# Fitting a minibinder to alpha-ribazole phosphatase

The surface this binder covered, on alpha-ribazole phosphatase from Bacteroidales, was built mostly from loops and short stretches of helix. It offered a patch of aromatic side chains, acidic residues around the edges, and a polar pocket containing arginine and histidine.

The target sequence: MKIYIVRHTAVGVNGVCYGQTDVPLKETFESEAEVVKQKLQDIQFDAVFSSPLSRAKRLAEYCGFTDIQLYDRLKELHFGDWEMKEWDRIDMEEWDKDWIRIPTPNGESFDQMYARVASFIDELVKKDYSSVVVFAHGGVINCFRVYFGQTDLQGAFDKLAEYGEILEFESN

The starting binder, 66 residues long: QRKTPPELRKEAARLAPAERDRFRPDEVVEIFAEALASLLRAEGYDAEEELRKSAAVTRFFFMLSQ

A model of the two together, with the target as the first chain:
């Protein structure tokens, strides 16, 4: 199975922790999304998946997909009480000691995020699909990198997908 | 008139390459951390303590990855 995963386009807020909060897209959305659409237009997908967050879902819709399967397990990291605060005003000292295992207040830790994304991939790779596309977020892409053995949890943030970047993974 | 650590983090973030630049994420994080350390020292802070205490590198990386 070939698995294509797409990071959403740029958002219209800056320096704010938003995680699972819906935020507006940047005014460049249509120009960024057109590039993604052109890259995907010659590929036949057996199924289309997306995070339900609007920044990912709107990109999938712009690309012309009409049967988009939404999965909460594809949402970005839940930052909980930190969401919609400026990053510079958040006290992260205790979380930074072990952000893999320590959840944010009323949020999740990175290993909790990985568990739900891995659960999605476990189910996906059992399907009889040839090619699929997933619309999601930077943190979700890093969970895919961990799942497919490109890095481990500690190294998950050694790479960052660009906005609108398309990555490919292959199962078995 | 001393700039605060949050103000210096914003300044360092402007000095680091944009996400669209062709630098690797680890390189972008390093450029940010070096710029911030330099700005903190110029303002008389203990840069190593301020970087650790504020989780500046982790904060910057998660901000970019959302």
């Amino acid at each position: 199975m070939k698995i294509y995963i797409v990071r959403h386009t740029a958002v219209g807020v800056n320096g704010v922790c938003y995680g699972q909060t819906d935020v507006p897209l940047k005014e460049t959305f249509e120009s960024e999304a057109e590039v993604v659409k052109q890259k995907l237009q010659d590929i036949q997908f057996d199924a289309v998946f997306s995070s339900p967050l609007s920044r990912a879902k709107r990109l999938a819709e712009y690309c012309g997909f009409t049967d988009i399967q939404l999965y909460d397990r594809l949402k970005e990291l839940h930052f909980g009480d930190w969401e919609m605060k400026e990053w510079d005003r958040i006290d992260m000292e205790e979380w930074d000691k072990d952000w893999i295992r320590i959840p944010t207040p009323n949020g999740e830790s990175f290993d909790q995020m990985y568990a739900r994304v891995a659960s999605f991939i476990d189910e996906l790779v059992k399907k009889d699909y040839s090619s699929v596309v997933v619309f999601a977020h930077g943190g979700v892409i890093n969970c895919f990198r961990v799942y497919f053995g490109q890095t481990d949890l500690q190294g998950a943030f050694d790479k960052l997908a660009e906005y609108g970047e398309i990555l490919e993974f292959e199962s078995n | 008139q001393r700039k605060t650590p949050p103000e210096l983090r914003k300044e360092a973030a402007r000095l680091a390459p944009a996400e669209r630049d062709r630098f690797r994420p680890d390189e972008v994080v390093e450029i940010f951390a070096e710029a911030l350390a330099s700005l903190l020292r110029a303002e008389g802070y203990d840069a190593e303590e301020e970087l650790r205490k504020s989780a500046a590198v982790t904060r910057f990386f998660f901000m970019l990855s959302q």

All the structures and effects on binding described here were computed predictions, and none was measured at the bench.

At the start, the binder's fourth helix lay across the aromatic patch and led its last residue into the pocket, while its first helix touched target D88. Each variant was made from, and compared with, the best design up to that point, which we will call the parent.

## F62L

We began in the fourth helix with F62L. The binder's phenylalanine sat among target L77, F79, W87, W95, W99 and F157.

This variant was expected to be a weaker binder. It could not be placed reliably on the target, so there were no new contacts to inspect. Leucine may have matched the shape of this hydrophobic hollow less well.

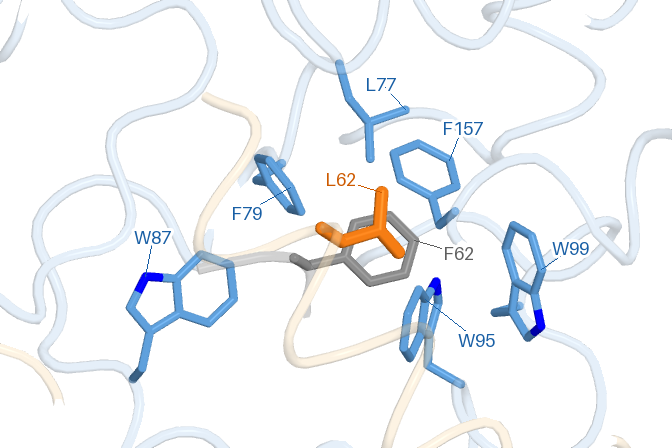
F62L near target L77, F79, W87, W95, W99 and F157, with the old side chain gray, the new one orange and target residues blue. Each close-up shows one of several predicted models, with close polar atoms joined by dashes; some don't hold up in repeat predictions, and the text doesn't count them.

## R52V and Q66R

Binder R52, in the third helix, only grazed target D96. The terminal Q66 hydrogen-bonded through its backbone to target R7 and H8, and also bonded to the backbone of target V16, Y18 and G19.

With R52V and Q66R, the prediction was for a weaker binder, and its position was uncertain. A long, positive side chain may have been unwelcome near target R7, though the two mutations were not separated.

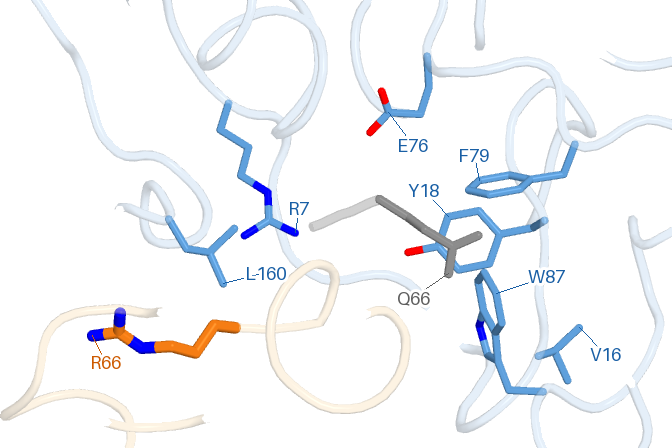
Q66R, laid onto the parent's pose, near target R7, V16, Y18 and E76.

## A55L

A55L enlarged a fourth-helix alanine that rested against target M92 and D96.

A weaker binder was expected, and no dependable arrangement of the complex emerged. Perhaps the helix ran too close to the target here to accommodate leucine.

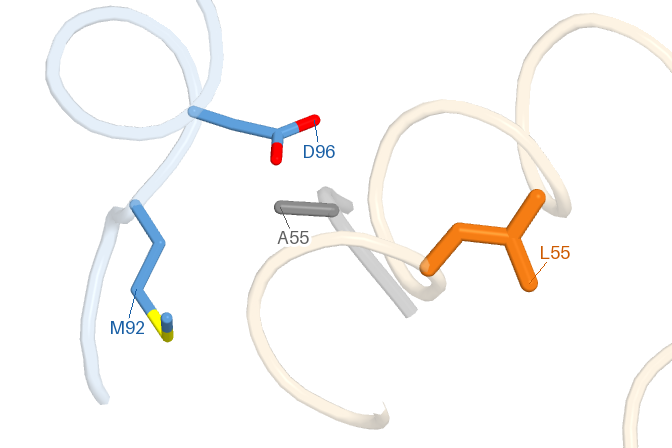
A55L, laid onto the parent's pose, beside target M92 and D96.

## F61N and L64P

Both mutations fell in the fourth helix. Binder F61 touched target F157, while binder L64 touched target L160 and made a backbone hydrogen bond to target R7.

The pair was predicted to weaken binding and left the binder's placement unresolved. Proline lacks the amide hydrogen that a helix relies on, so a distorted helix end was one plausible cause.

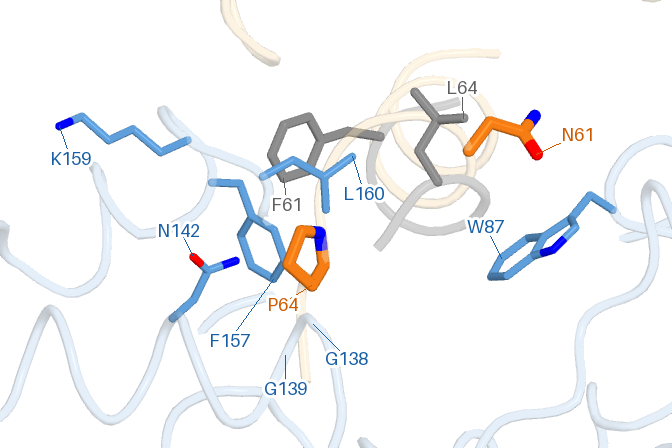
F61N and L64P, laid onto the parent's pose, near target G138, F157 and L160.

## P6H and E19Y

Here we moved to the binder's first helix, where neither P6 nor E19 made lasting contact with the target.

The variant was expected to bind more weakly and had no trustworthy placement. The contacts did not explain why.

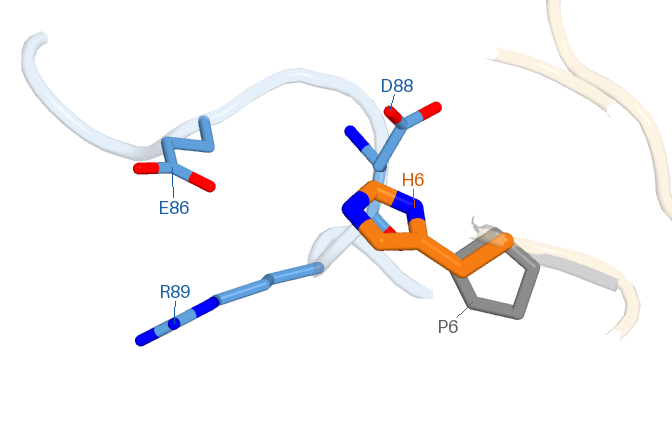
P6H, laid onto the parent's pose, near target E86, D88 and R89.

## F62I and M63Q

These mutations changed binder F62, in the aromatic hollow, and its neighbour M63, which leaned on target W87.

Predicted binding was about the same, and the parent was kept. Binder I62 still touched target F79, W95, W99 and F157, Q63 stayed against target W87, and binder R59 gained a salt bridge to target D96. Apparently a ring was not indispensable at position 62, at least in this combination.

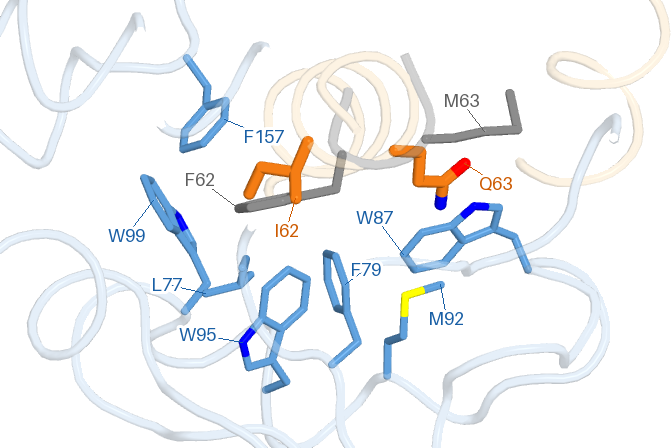
F62I and M63Q among target F79, W87, W95, W99 and F157.

## P17F and R59T

Binder P17, in the first helix, had no regular partner on the target. Binder R59, in the fourth, hydrogen-bonded to the backbone of target W87 and I90 and lay against W87 and M92.

This variant was expected to be a stronger binder, and it became the parent. The binder shifted on the surface: F17 met target N14 and G15, while T59 touched target M92 and W95 and hydrogen-bonded to D96. The ring may have extended the interface while the shorter threonine let the helix resettle, but neither mutation could be credited alone.

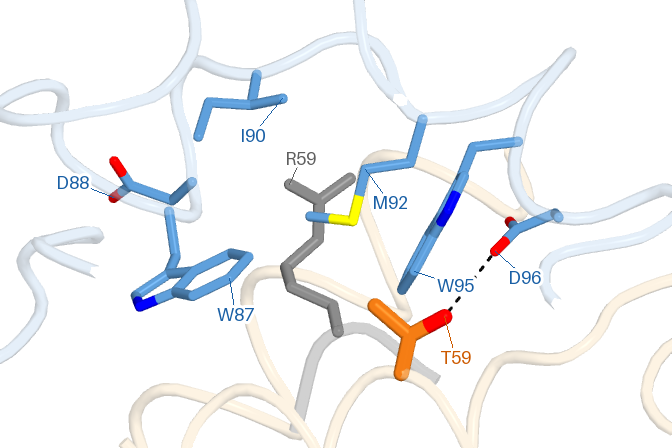
R59T with target W87, I90, M92, W95 and D96.

## S65Q and Q66I

Binder S65 sat against target G138, joined to it backbone to backbone. Binder Q66 hydrogen-bonded to target H8, R55, V16, Y18 and G19.

Together, S65Q and Q66I were expected to give a weaker binder. Q65 lost the bond to target G138, and I66 touched target E76 and F79 while bonding only to Y18. The likely cost was the pocket's polar network, which an isoleucine side chain could not join.

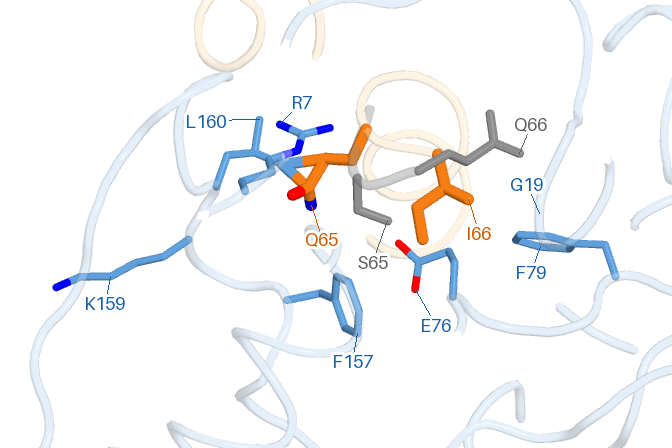
S65Q and Q66I near target R7, G19, E76, F79 and L160.

## F61Y and L64Y

Binder F61 now lay along the target loop from F157 to L160, and the backbone of binder L64 bonded to target R7. Both became tyrosine.

Binding was predicted to weaken. The tyrosines kept those same contacts, although binder P25 lost touch with target L160 and E162. The extra bulk may have nudged the second helix away.

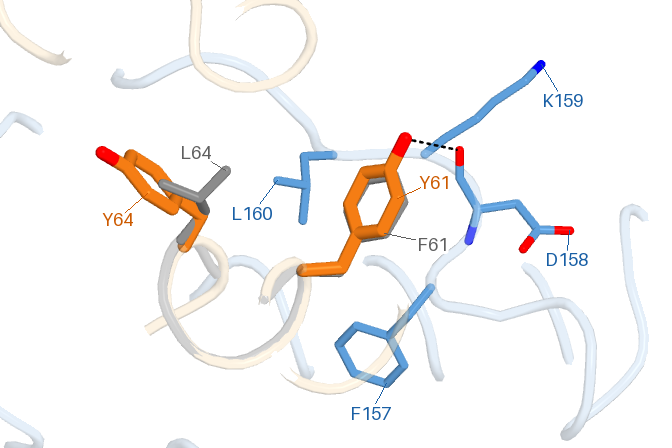
F61Y and L64Y beside target F157, D158, K159 and L160.

## F62G

F62G removed the binder side chain that reached target L77, F79, W95, W99, F110 and F157.

The result was expected to be a weaker binder. Glycine merely brushed target F157, probably leaving the hollow empty, and its flexibility may also have loosened the helix.

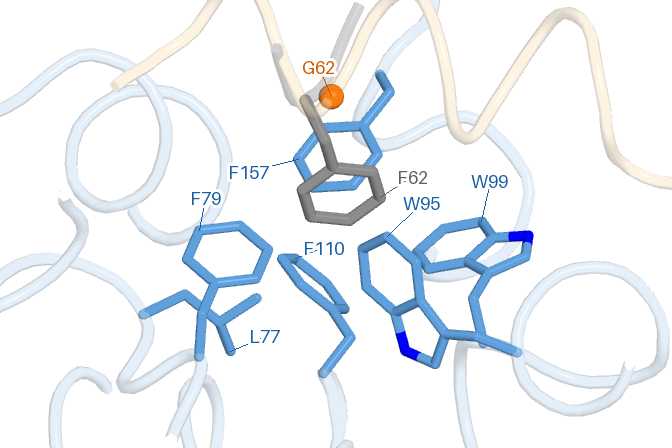
F62G amid target L77, F79, W95, W99, F110 and F157.

## F61A

F61A put a methyl group in place of the binder ring that lay along target F157, D158, K159 and L160.

This variant was expected to be a far stronger binder and took over as the parent. A61 touched only target F157 and L160, while the backbone of binder Q66 gained a bond to target R7 and lost one to target R55. How could less contact help? Possibly the ring had crowded the loop, and alanine, which also favors a helix, let the binder's end sit more comfortably.

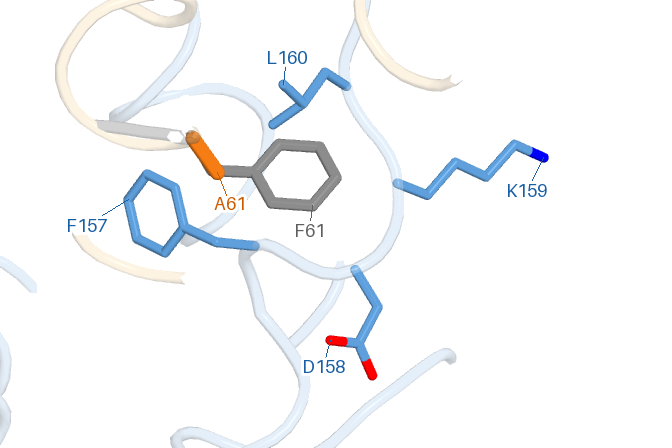
F61A beside target F157, D158, K159 and L160.

## K10R and D26V

Binder K10, in the first helix, hydrogen-bonded to the backbone of target D88. Binder D26, in the second, touched target K159 and bonded to the backbone of L160.

The expectation for K10R with D26V was a weaker binder. R10 still touched target D88, and V26 skimmed target L160 and E162, but both hydrogen bonds were gone. Either loss could have contributed.

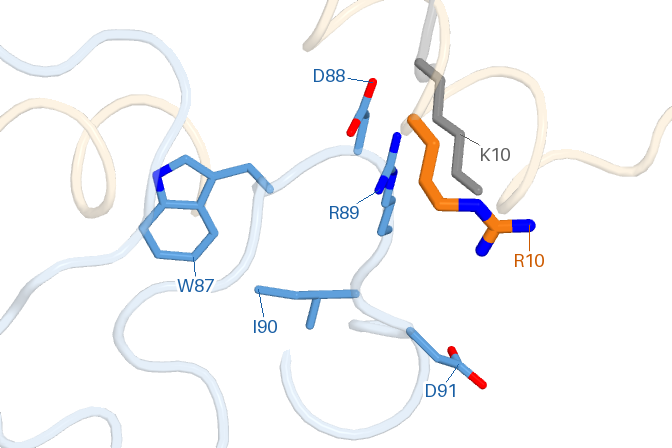
K10R near target W87, D88, R89 and I90.

## S65R

At the end of the fourth helix, binder S65 nestled against target G138 and F157, with a backbone bond to G138. It became arginine.

A far weaker binder was predicted. R65 reached target L160 and bonded to the backbone of A161, but it gave up G138 and brought its positive charge close to target R7. Binder Q66 also lost its bond to that arginine. Repulsion beside the pocket seemed the likeliest explanation.

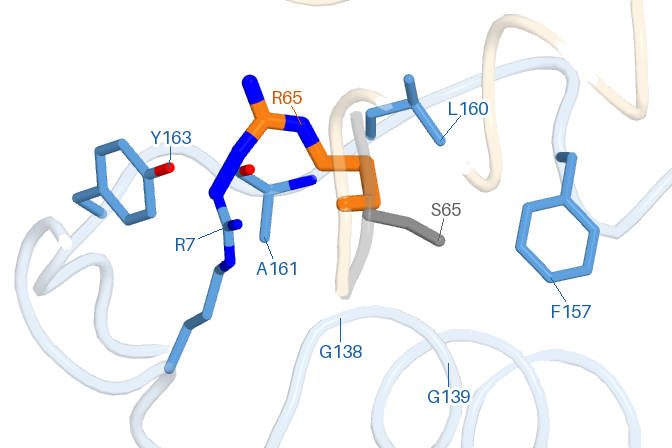
S65R with target R7, G138, F157, L160 and A161.

## D21W and S65Q

This variant changed binder D21, a first-helix residue salt-bridged to target K26, together with binder S65, next to target G138.

It was expected to bind about as well as the parent, which stayed in place. W21 traded the salt bridge for contact with target A10, K26 and Y163. Q65 held on to target G138 and added a bond to the backbone of A161. A longer, neutral side chain thus seemed tolerable at position 65, supporting the idea that arginine's charge had been a problem.

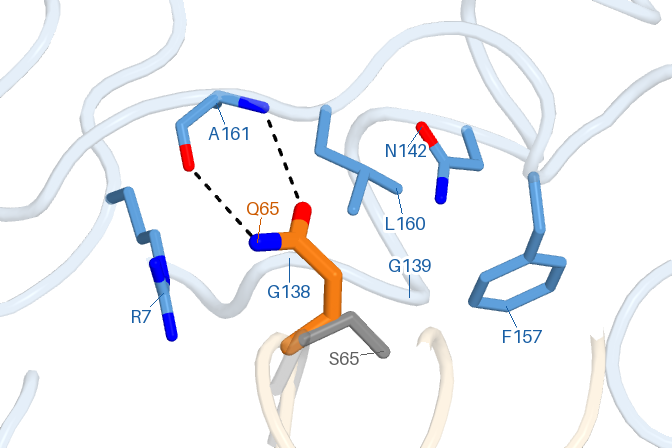
S65Q with target G138, F157, L160 and A161.

## R24T and P25E

Binder R24, in the loop before the second helix, formed a salt bridge with target E162. Binder P25 began that helix and touched target L160 and E162.

With R24T and P25E, the design was expected to be a stronger binder, and both were carried forward. T24 still touched target E162, without the salt bridge. E25 kept the proline's contacts and added a salt bridge to target R7 and a backbone hydrogen bond to target E162. Glutamate plausibly offered two things proline could not: a complementary charge and a backbone amide hydrogen.

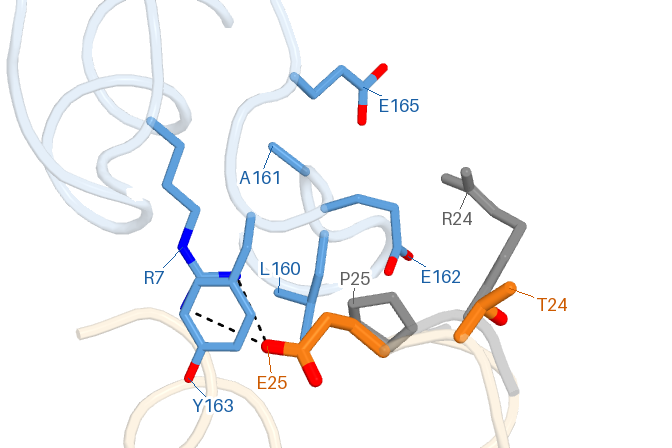
R24T and P25E near target R7, L160 and E162.

## K10R and L64E

Binder K10 bonded to the backbone of target D88, while binder L64 rested on target L160 and made a backbone bond to target R7.

K10R with L64E left expected binding essentially unchanged, and neither was adopted. R10 touched target D88 without the hydrogen bond, and E64 preserved the leucine's contacts, as might be expected where a bond came from the backbone. This also hinted that D26V had been the costlier half of the earlier pair with K10R.

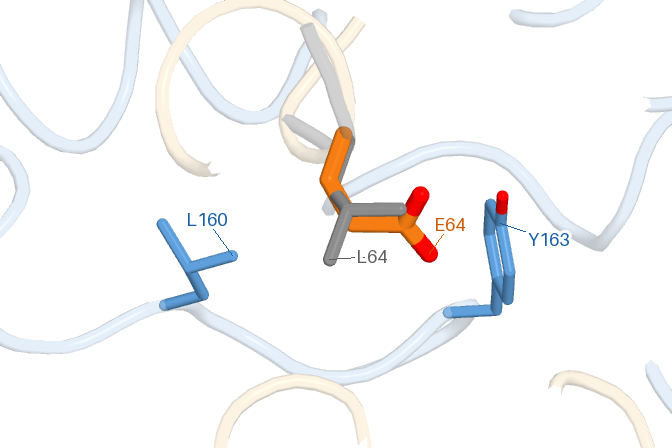
L64E beside target L160 and Y163.

## E25P and T59L

E25P restored proline where the binder's glutamate paired with target R7. T59L replaced a threonine that touched target W95, D96 and W99 and hydrogen-bonded to D96.

This combination was expected to be a weaker binder. P25 still touched target L160 and E162 but had neither the salt bridge nor the backbone bond. L59 gained contact with target M92 and lost the bond to D96. Polar losses at either site could have been responsible.

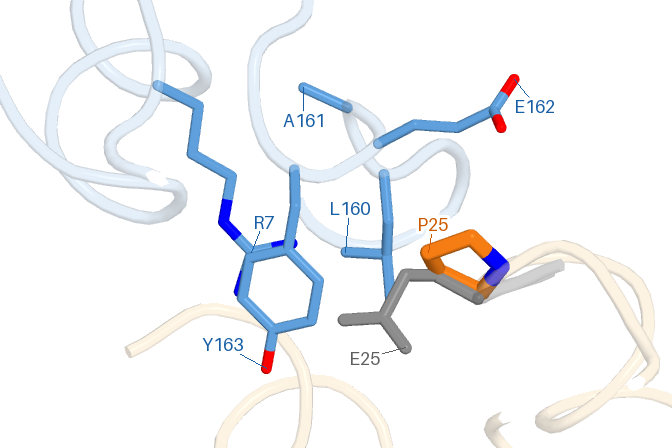
E25P near target R7, L160 and E162.

## T59L

T59L was then made alone, replacing the binder threonine that bonded to target D96 while leaving binder E25 intact.

The prediction showed no appreciable change in binding, so the parent kept its threonine. Leucine lay against target M92, W95, D96 and W99, and hydrophobic contact perhaps made up for the missing hydrogen bond. That pointed to E25P as the cause of the preceding decline.

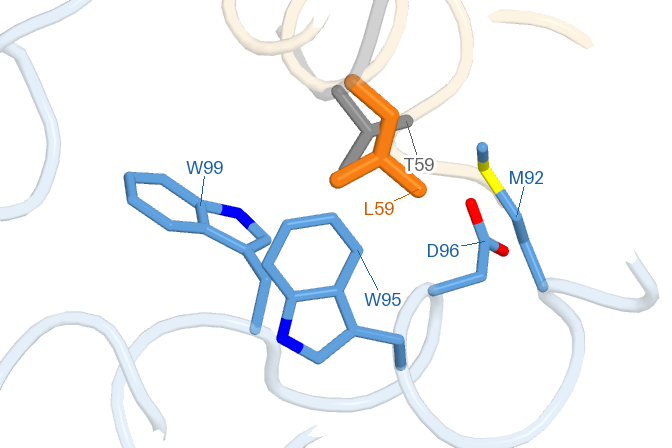
T59L among target M92, W95, D96 and W99.

## F62G alongside T24, E25 and A61

In this parent, too, binder F62 sat among target L77, F79, W95, W99, F110 and F157, and it was changed to glycine.

The variant was again expected to be a weaker binder. G62 made only glancing contact with target F79 and F157. Binder A55 gained a backbone bond to target D96 and binder T58 reached target F157, but these apparently could not replace a filled hollow.

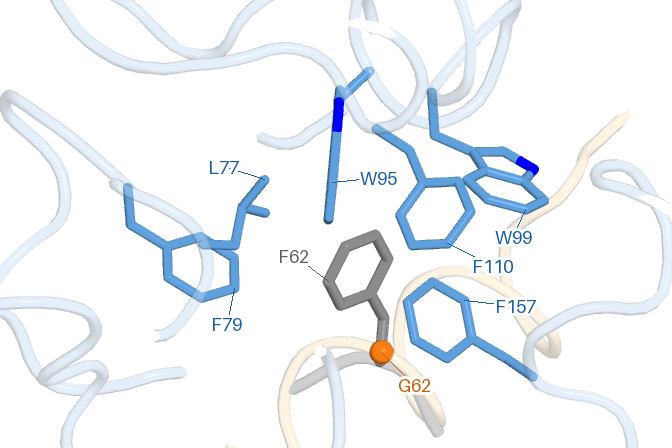
F62G surrounded by target L77, F79, W95, W99, F110 and F157.

## The design with P17F, R24T, P25E, R59T and F61A

The best design overall carried these five mutations. It was expected to be a far stronger binder than the start, and its interface was predicted with confidence.

Its sequence: QRKTPPELRKEAARLAFAERDRFTEDEVVEIFAEALASLLRAEGYDAEEELRKSAAVTTFAFMLSQ

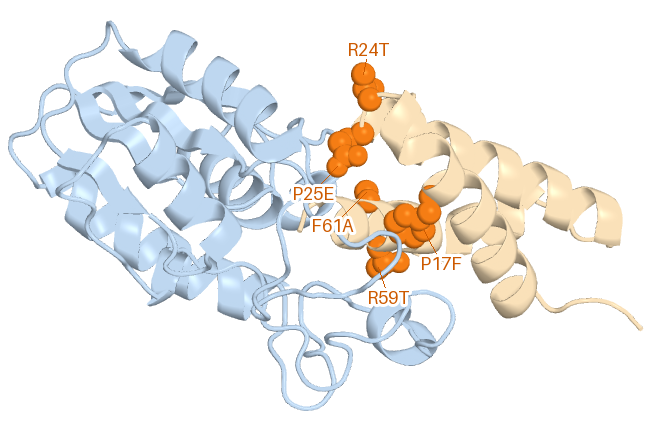
The whole final complex, with the target pale blue, the binder pale orange and side chains that differ from the start as orange spheres.

So what did this target want? The predictions favored a fourth helix with a substantial hydrophobic side chain at binder position 62, in the hollow lined by target F79, W95, W99 and F157. Phenylalanine served, as did isoleucine alongside M63Q, whereas leucine and glycine fared worse. Nearby they favored small residues, with alanine preferred to phenylalanine at 61 and to leucine at 55. Position 59 accepted threonine or leucine, and the threonine had arrived in a favorable pairing with phenylalanine at 17.

Around the pocket, the predictions favored hydrogen bonds and complementary charge: glutamate at binder position 25 to meet target R7, a neutral polar residue such as serine at 65 beside target G138, and, on evidence from paired mutations only, glutamine at 66 and aspartate at 26. They argued against emptying the aromatic hollow, crowding the target loop from F157 to L160, and above all placing a positive charge at binder position 65, next to target R7.